User: Here is a nanobody and its target, barstar (barnase inhibitor) from Gimesia.

Target: MNQLIVSVDPSRMENPDLDMRYDLFDFLDELFPDMLQDGGYDYAGTQPLLLIFIEISKESPRLQLDSLLEAIQSYQRFGADFKNAIQVFIDSVDSDPVNSYPDS

Starting nanobody: EVQLVESGGGLVQPGGSLRLSCAASGFTSRRYVMAWFRQAPGKEREFVAESILASLARYGASVVGRFTMSRDDSKNTVYLQMNSLRAEDTAVYYCAAAKFSTPPGIFDYWGQGTLVTVSS

Predicted structure:
Amino acid sequence: MNQLIVSVDPSRMENPDLDMRYDLFDFLDELFPDMLQDGGYDYAGTQPLLLIFIEISKESPRLQLDSLLEAIQSYQRFGADFKNAIQVFIDSVDSDPVNSYPDS
Amino acid sequence: EVQLVESGGGLVQPGGSLRLSCAASGFTSRRYVMAWFRQAPGKEREFVAESILASLARYGASVVGRFTMSRDDSKNTVYLQMNSLRAEDTAVYYCAAAKFSTPPGIFDYWGQGTLVTVSS
């Protein structure tokens, strides 16, 4: 099973809005109907990160990663500092998560 | 039950390198933070590094740029590559783990420690 993991560092945001835990999935689900499932969220680490899990439907193995990454970058509810506070990882059952944003 | 076993400590000269290992067993999911802490004699325990995801690691200010944490999921092992070692890096190094649901800054499982001595 493949999933997207969005890590958000709240310390890089001036006024982090906790609703992002829910709103990011809803935004993506609107753009990619029937391709995603809500994987929930967790906090992790010593200066904790918010981890948002977005499951990719088994029936959509060809979901274009670039389109999904573009959509996340276009997510502007929390302003420009959201893009600077996140990393995005592709997590597959057979491999370690791959950091796919930011692009270096 | 979860068990953590460190290895790879030893004596090294300043400017040298050392690689620590932490073998982990007993985990039932991949939603764990793995971390390294260290404690020098007479000092408070200090955060060194954490791996939140296999490809997502964060470092303490005193070691950033010199230490690299990595993991090998096929062996359930995390590593700490320590380069450009200094005398102040002398400490017992501990591997620790916490479930994601554990409150921030609290680690549920600890290894026994492995001694690193940096000396001329």
């Amino acid at each position: 099973m493949n999933q997207l993991i969005v890590s958000v560092d709240p310390s890089r945001m001036e006024n982090p809005d906790l609703d992002m835990r829910y709103d990011l999935f809803d935004f993506l689900d609107e753009l990619f109907p029937d391709m995603l499932q809500d994987g929930g969220y967790d906090y992790a680490g010593t200066q904790p990160l918010l981890l948002i899990f977005i499951e990719i439907s088994k029936e959509s193995p060809r979901l274009q990663l670039d389109s999904l990454l573009e959509a996340i970058q276009s997510y502007q509810r929390f302003g420009a500092d959201f893009k600077n506070a996140i990393q995005v990882f592709i997590d597959s059952v057979d491999s370690d998560p791959v950091n796919s944003y930011p692009d270096s | 039950e979860v068990q953590l076993v460190e290895s790879g400590g030893g004596l090294v000269q300043p400017g040298g390198s050392l690689r620590l290992s932490c073998a982990a067993s007993g985990f039932t999911s991949r939603r764990y933070v793995m971390a390294w802490f260290r404690q020098a004699p007479g000092k408070e325990r200090e955060f060194v590094a954490e791996s939140i995801l296999a490809s997502l690691a964060r470092y303490g200010a005193s070691v950033v740029g010199r230490f690299t944490m990595s993991r090998d999921d096929s062996k359930n092992t995390v590593y700490l590559q320590m380069n450009s070692l200094r005398a102040e890096d002398t400490a017992v190094y501990y591997c620790a783990a916490a479930k994601f649901s554990t409150p921030p800054g609290i680690f549920d499982y600890w290894g026994q420690g492995t001694l690193v001595t940096v000396s001329s």

How does the nanobody sit on the target?

Expert: All structures and outcomes here come from computation, not experiment. Numbering runs sequentially along each chain, with no antibody scheme.

The nanobody lies across several target strands and adjoining loops. Its CDR1 residues Arg30 and Arg31 form salt bridges with target Asp91 and Asp42. In CDR2, Glu50 hydrogen-bonds to target Thr46, while Ile52, Leu53 and Leu56 cover a nonpolar patch including target Ile5, Leu49, Leu51 and Phe89. CDR3's Phe100 rests against target Asp42, Ala44, Leu51 and Phe53.

User: The first round puts phenylalanine in place of the binder's Leu53, and glutamate in place of both Lys99 and Thr102. Better binder, worse or equivalent?

Expert: Better, as predicted, making this the best design so far. Binder Phe53 keeps leucine's contacts with target Ile5 and Phe89 and adds Pro97, plausibly because the ring reaches farther. In CDR3, Glu102 newly meets target Tyr43, while position 99 stays off the interface. No single mutation can take the credit.

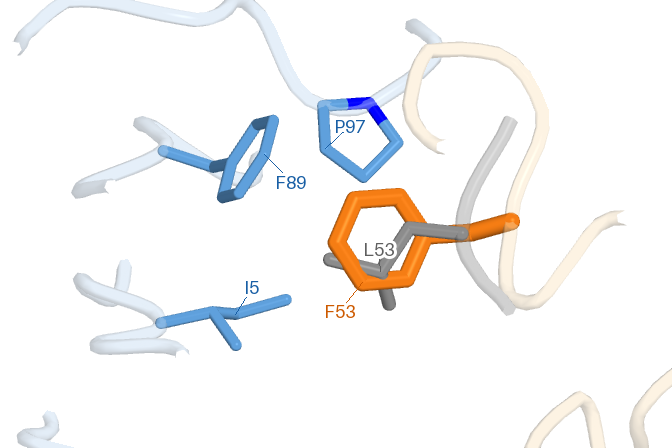
Phenylalanine (new, orange) in place of Leu53 (old, gray), with target Ile5, Phe89 and Pro97 in blue. Dashes in these pictures mark polar contacts in a single prediction; some don't hold up in repeat predictions, and the text doesn't count them.

User: Would threonine in place of binder Ser101, alanine in place of Gly105 and leucine in place of Phe107 make it worse or better?

Expert: Worse, by prediction. Ser101 and Gly105 make backbone hydrogen bonds with target Asp42, Tyr43 and Gly45, which their replacements only graze. Leu107 still meets target Thr46. Extra bulk may push CDR3 away from the target's backbone.

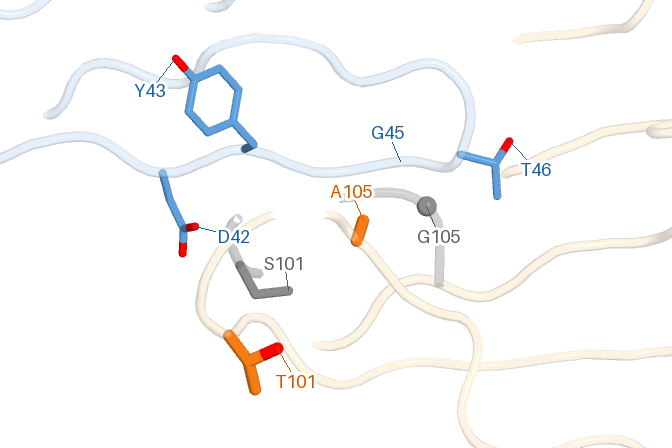
Threonine in place of Ser101 and alanine in place of Gly105, with target Asp42, Tyr43, Gly45 and Thr46.

User: Do proline in place of binder Ile52, glycine in place of Leu56 and valine in place of Glu102 impair binding?

Expert: Yes, predicted binding is severely impaired, and no reliable complex emerges. Ile52 normally touches target Ala44 and Leu49, Leu56 touches Phe89, and Glu102 touches Tyr43. Proline restricts the backbone and glycine removes a side chain, so CDR2 may lose both shape and nonpolar surface.

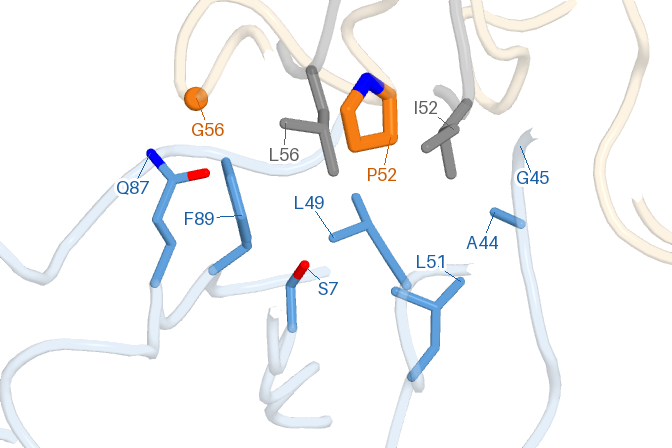
Proline in place of Ile52 and glycine in place of Leu56, with target Ala44, Leu49, Leu51 and Phe89.

User: Is glutamate in place of binder Pro104 tolerated without loss of affinity?

Expert: Yes, predicted affinity is about unchanged, though the mutation is not carried forward. Proline lies against target Tyr43 and Pro48, whereas glutamate finds no lasting partner. Those contacts seem dispensable.

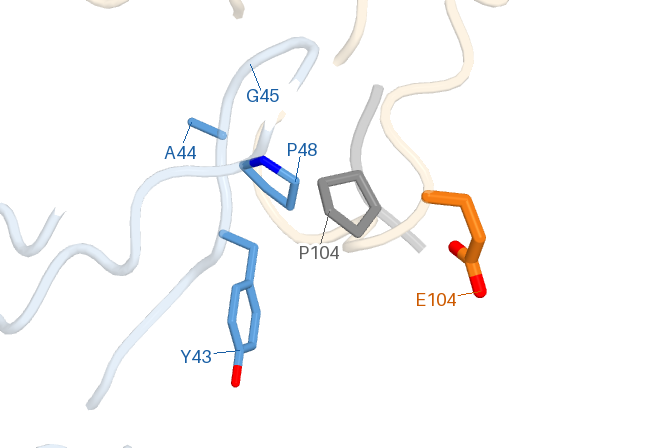
Glutamate in place of Pro104, with target Tyr43 and Pro48.

User: Do threonine in place of binder Ser55 and isoleucine in place of Phe100 weaken the interaction?

Expert: Yes, the modelled interaction weakens. Thr55 keeps the hydrogen bond to target Pro97's backbone but leaves Phe89. Ile100 retains target Asp42 and Ala44 but no longer reaches Leu51. Either loss of nonpolar contact could contribute.

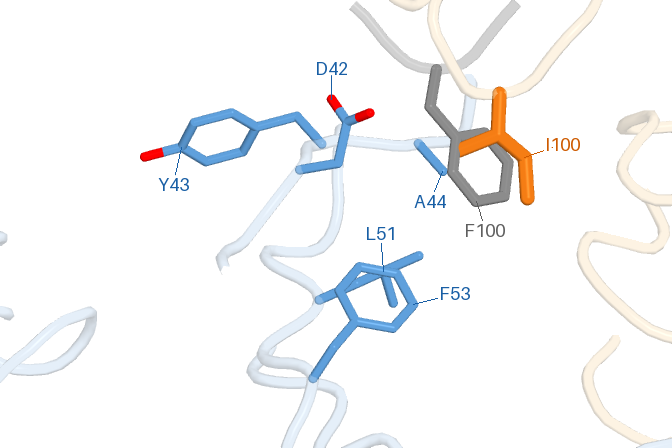
Isoleucine in place of Phe100, with target Asp42, Ala44 and Leu51.

User: Evaluate methionine in place of binder Val33, leucine in place of Ile52 and tryptophan in place of Glu102.

Expert: A far worse binder is predicted. CDR1's Met33 adds target Gly45 and Trp102 keeps Tyr43, but Leu52 loses Ala44. Nearby, binder Ala54 and Ser55 let go of target Asp96 and Pro97. CDR2 may be displaced, though the contacts hardly explain so large a drop.

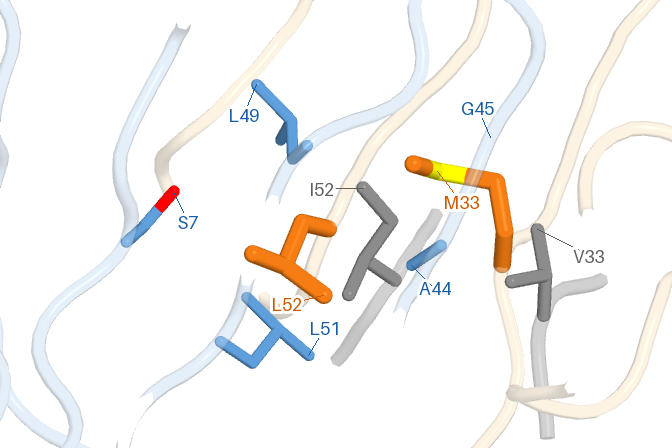
Leucine in place of Ile52 and methionine in place of Val33, with target Ala44, Gly45 and Leu49.

User: Would histidine in place of binder Phe100, on its own, help or hurt?

Expert: It is predicted to hurt. Phenylalanine spans target Asp42, Ala44 and Leu51, while histidine only brushes Asp42. A smaller, more polar ring probably covers this partly hydrophobic spot poorly.

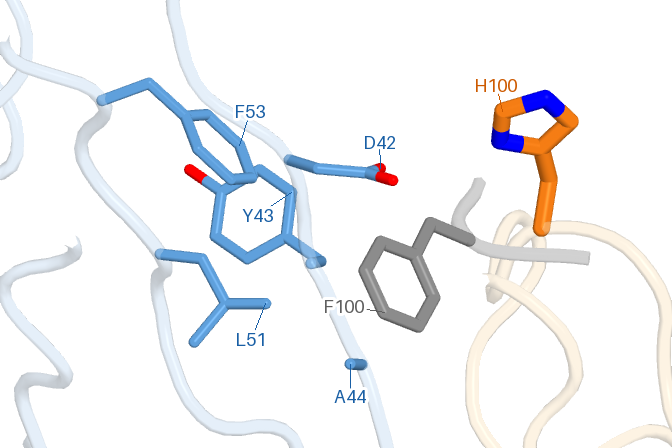
Histidine in place of Phe100, with target Asp42, Ala44 and Leu51.

User: Do leucine in place of binder Phe53 and tryptophan in place of Phe100 impair binding?

Expert: Yes, computed binding is impaired. Leu53 gives up target Pro97, while Trp100 keeps phenylalanine's partners and adds the target's Phe53. Either the larger ring fits less well than its contacts suggest, or the return to leucine outweighs any gain.

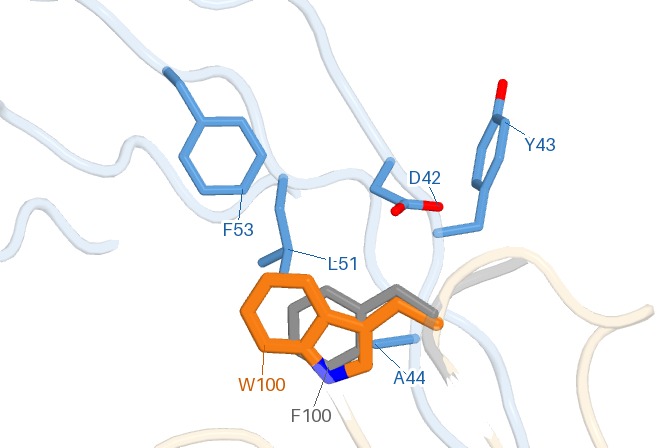
Tryptophan in place of Phe100, with target Asp42, Ala44, Leu51 and Phe53.

User: Are isoleucine in place of binder Arg31, threonine in place of Ser101 and leucine in place of Pro104 tolerated?

Expert: No, predicted affinity falls sharply, leaving no trustworthy pose. The original residues touch target Phe53, hydrogen-bond with Asp42 and Tyr43, and meet Tyr43 and Pro48, respectively. Thr101 has now appeared in two weaker designs, but never alone, so it is only a suspect.

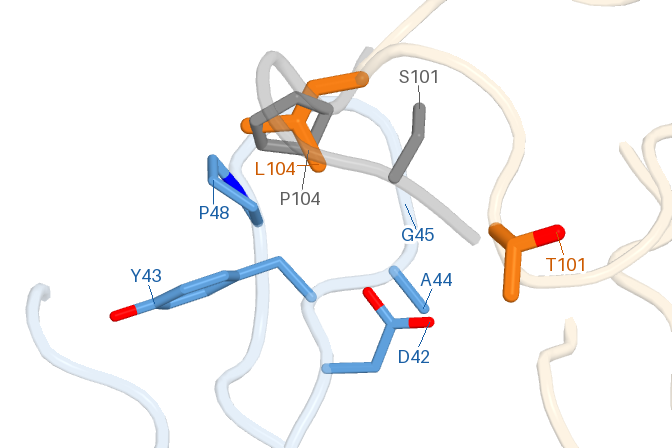
Leucine in place of Pro104 and threonine in place of Ser101, with target Asp42, Tyr43 and Pro48.

User: Do isoleucine in place of binder Phe53 and valine in place of both Leu56 and Glu102 weaken the interaction?

Expert: Yes, greatly, in a prediction that cannot place the nanobody with confidence. Binder Phe53 and Leu56 both lean on target Phe89, and shorter, beta-branched replacements may fail to cover it. Val102 also replaces a residue touching target Tyr43, so the cause is unresolved.

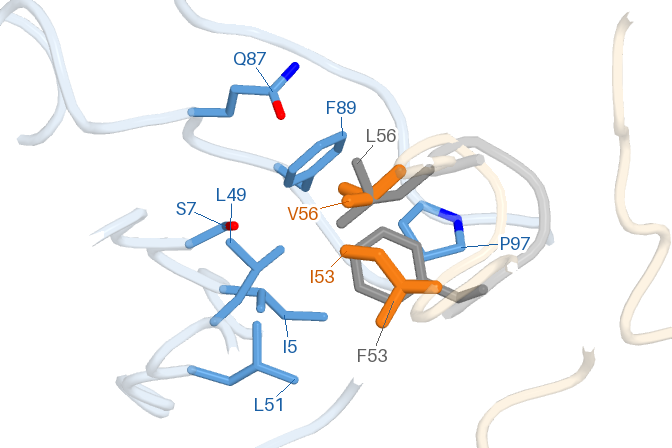
Isoleucine in place of Phe53 and valine in place of Leu56, with target Ile5, Phe89 and Pro97.

User: With aspartate in place of binder Arg58, is it better, worse or equivalent?

Expert: Worse, according to the model. This CDR2 arginine hydrogen-bonds to target Gln47's backbone and lies along Leu49, and aspartate does neither. It is probably too short, and its charge may suit this acidic target poorly.

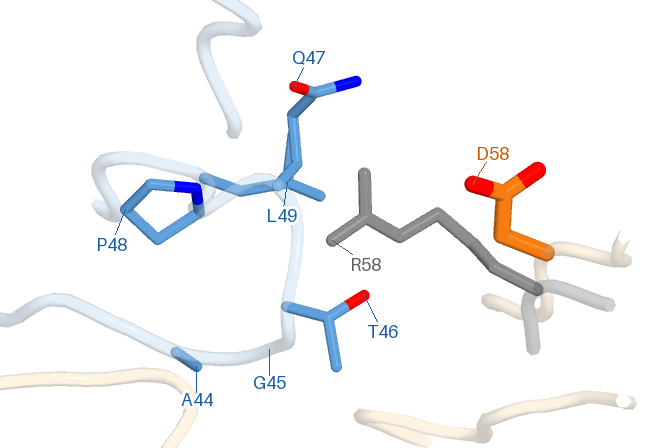
Aspartate in place of Arg58, with target Gln47 and Leu49.

User: Hypothetically, would alanine in place of binder Leu56 make binding worse or better?

Expert: Worse is the prediction. Alanine still touches target Phe89, but binder Ala54, Ser55 and Arg58 lose contacts with target Asp96, Pro97 and Gln47. Binder Arg30 gains polar contacts without making up for it. Leucine's bulk may keep CDR2 seated.

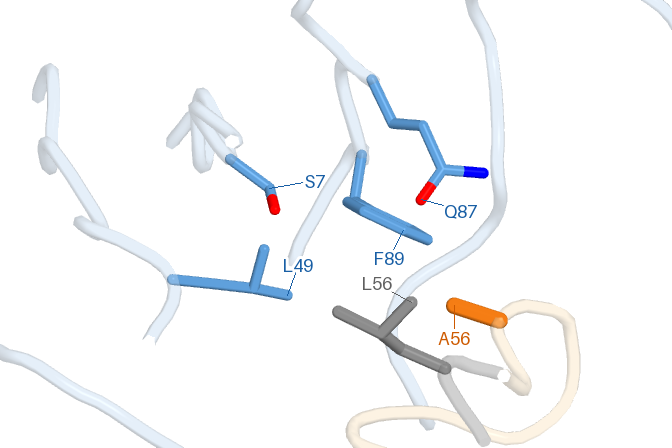
Alanine in place of Leu56, with target Leu49 and Phe89.

User: Do leucine in place of binder Ile52, histidine in place of Phe100 and phenylalanine in place of Glu102 impair binding?

Expert: Yes, predicted binding suffers badly, with no dependable pose. His100 is already unfavorable alone. Altering Ile52 too may disturb target Ala44 from both sides, and Phe102 changes the contact with target Tyr43.

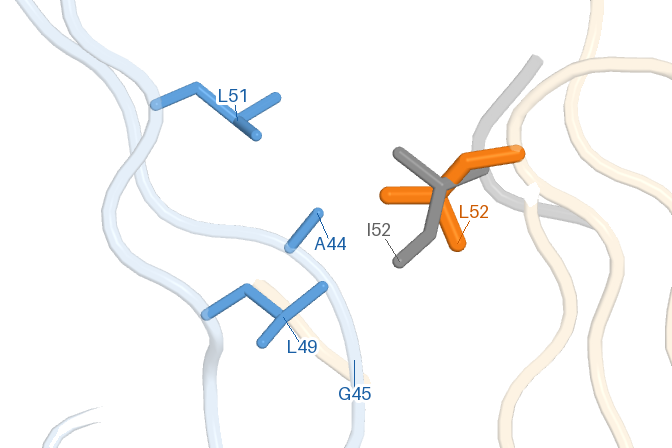
Leucine in place of Ile52, with target Ala44, Leu49 and Leu51.

User: Are tyrosine in place of binder Phe100 and arginine in place of Glu102 tolerated without loss of affinity?

Expert: Yes, and predicted affinity even improves, making this the best design so far. Tyr100 keeps target Asp42, Ala44 and Leu51. Arg102 gives up target Tyr43 without settling on another partner, and binder Ile52 shifts from target Leu49 to Leu51. These contacts do not explain the gain, though a positive charge near target Asp42 might help.

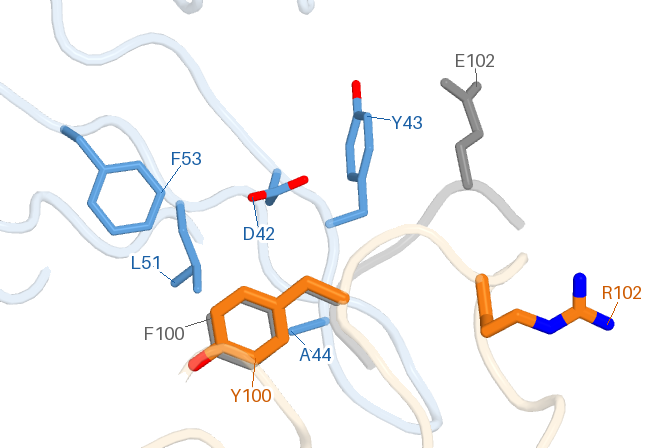
Tyrosine in place of Phe100 and arginine in place of Glu102, with target Asp42, Tyr43, Ala44 and Leu51.

User: Does serine in place of binder Glu50 weaken the interaction?

Expert: Yes, the computed interaction is far weaker, and the pose becomes uncertain. Glu50 lies against target Gly45 and Thr46, hydrogen-bonding to both the backbone and side chain of Thr46. Serine is presumably too short to anchor that loop.

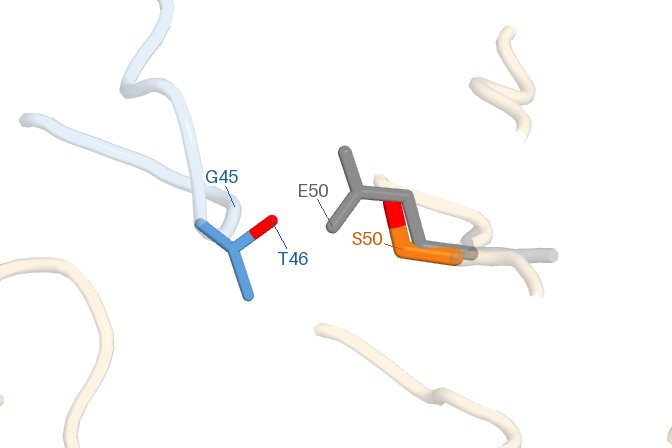
Serine in place of Glu50, with target Gly45 and Thr46.

User: Evaluate glutamate in place of binder Pro103.

Expert: A better binder is predicted, and it becomes the best design so far. Neither residue holds a contact with the target. However, neighboring Arg102 gains a hydrogen bond to target Tyr41's backbone, and binder Ile52 regains target Leu49, although Ser55 loses some packing. Removing proline may free CDR3 to position the arginine.

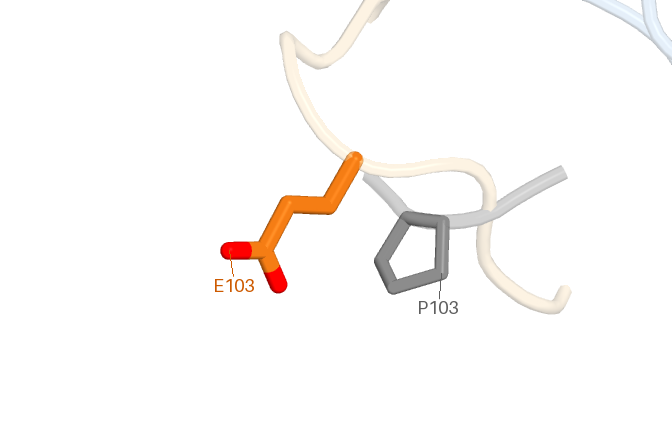
Glutamate in place of Pro103, with the old binder laid onto the new pose and no target residue close enough to draw.

User: Would glutamate in place of binder Ala54, tryptophan in place of Ser55 and tyrosine in place of Arg102 make it worse or better?

Expert: Far worse, with no credible complex predicted. Glu54 would put negative charge beside target Asp96, and tryptophan may crowd the spot where serine bonds to target Pro97. Tyr102 cannot keep the salt bridge that arginine now makes with target Asp42. Any of these could contribute.

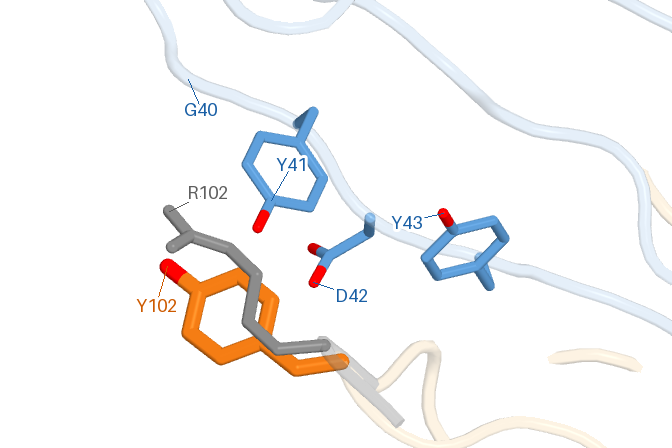
Tyrosine in place of Arg102, with target Tyr41 and Asp42.

User: Do phenylalanine in place of binder Tyr100 and serine in place of Arg102 impair binding?

Expert: Yes, modelled binding is impaired. Phe100 lacks the contact tyrosine now has with the target's Phe53. Ser102 only skims target Tyr41 and Asp42, losing the hydrogen bond and salt bridge. This supports the tyrosine and arginine as a pair without separating their roles.

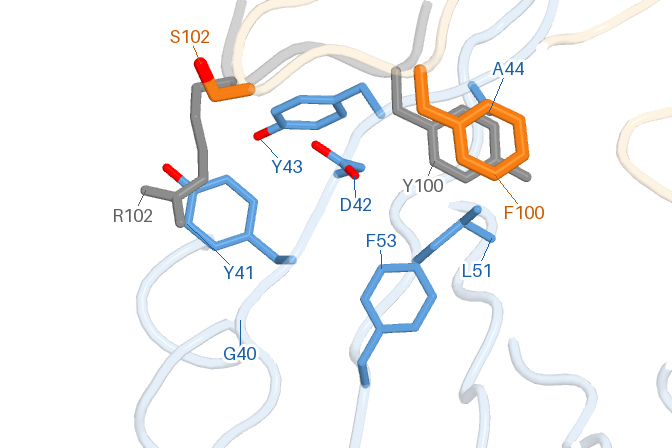
Phenylalanine in place of Tyr100 and serine in place of Arg102, with target Tyr41, Asp42 and Phe53.

User: Which design is best overall?

Expert: The one carrying Phe53, Glu99, Tyr100, Arg102 and Glu103. It is predicted to bind far better than the start, with a confidently modelled interface.

Final nanobody: EVQLVESGGGLVQPGGSLRLSCAASGFTSRRYVMAWFRQAPGKEREFVAESIFASLARYGASVVGRFTMSRDDSKNTVYLQMNSLRAEDTAVYYCAAAEYSREPGIFDYWGQGTLVTVSS

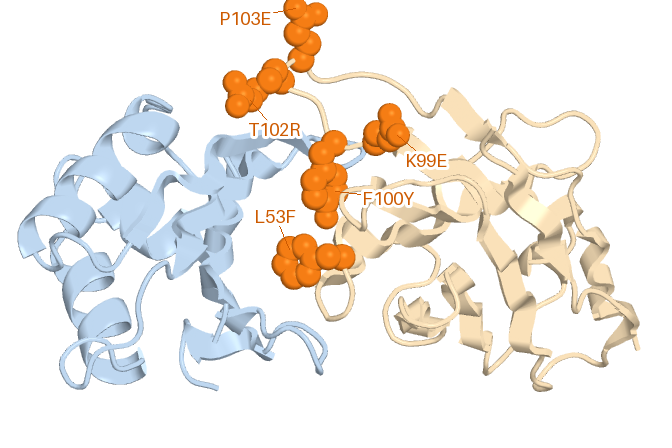
The final complex, with the target pale blue, the binder pale orange and side chains that differ from the start as orange spheres.

User: What does this target want from a binder?

Expert: In CDR2, the predictions favor Glu50 bonding to target Thr46, Leu56 against target Phe89, and Arg58 along target Leu49. Shortening any of these alone weakens predicted binding. They also favor Ile52 and an aromatic residue at 53 over the nonpolar patch, though that evidence comes from combined mutations.

In CDR3, they favor tyrosine or phenylalanine at 100 over target Ala44 and Leu51. Tyrosine does best alongside Arg102, which reaches target Tyr41 and Asp42. Small residues at 101 and 105 appear to allow backbone pairing, glutamate is preferred to proline at 103, and 104 accepts either.

They argue against histidine at 100 and aspartate at 58 and, less certainly, against added bulk at 55, 101 or 105 and negative charge facing target Asp96.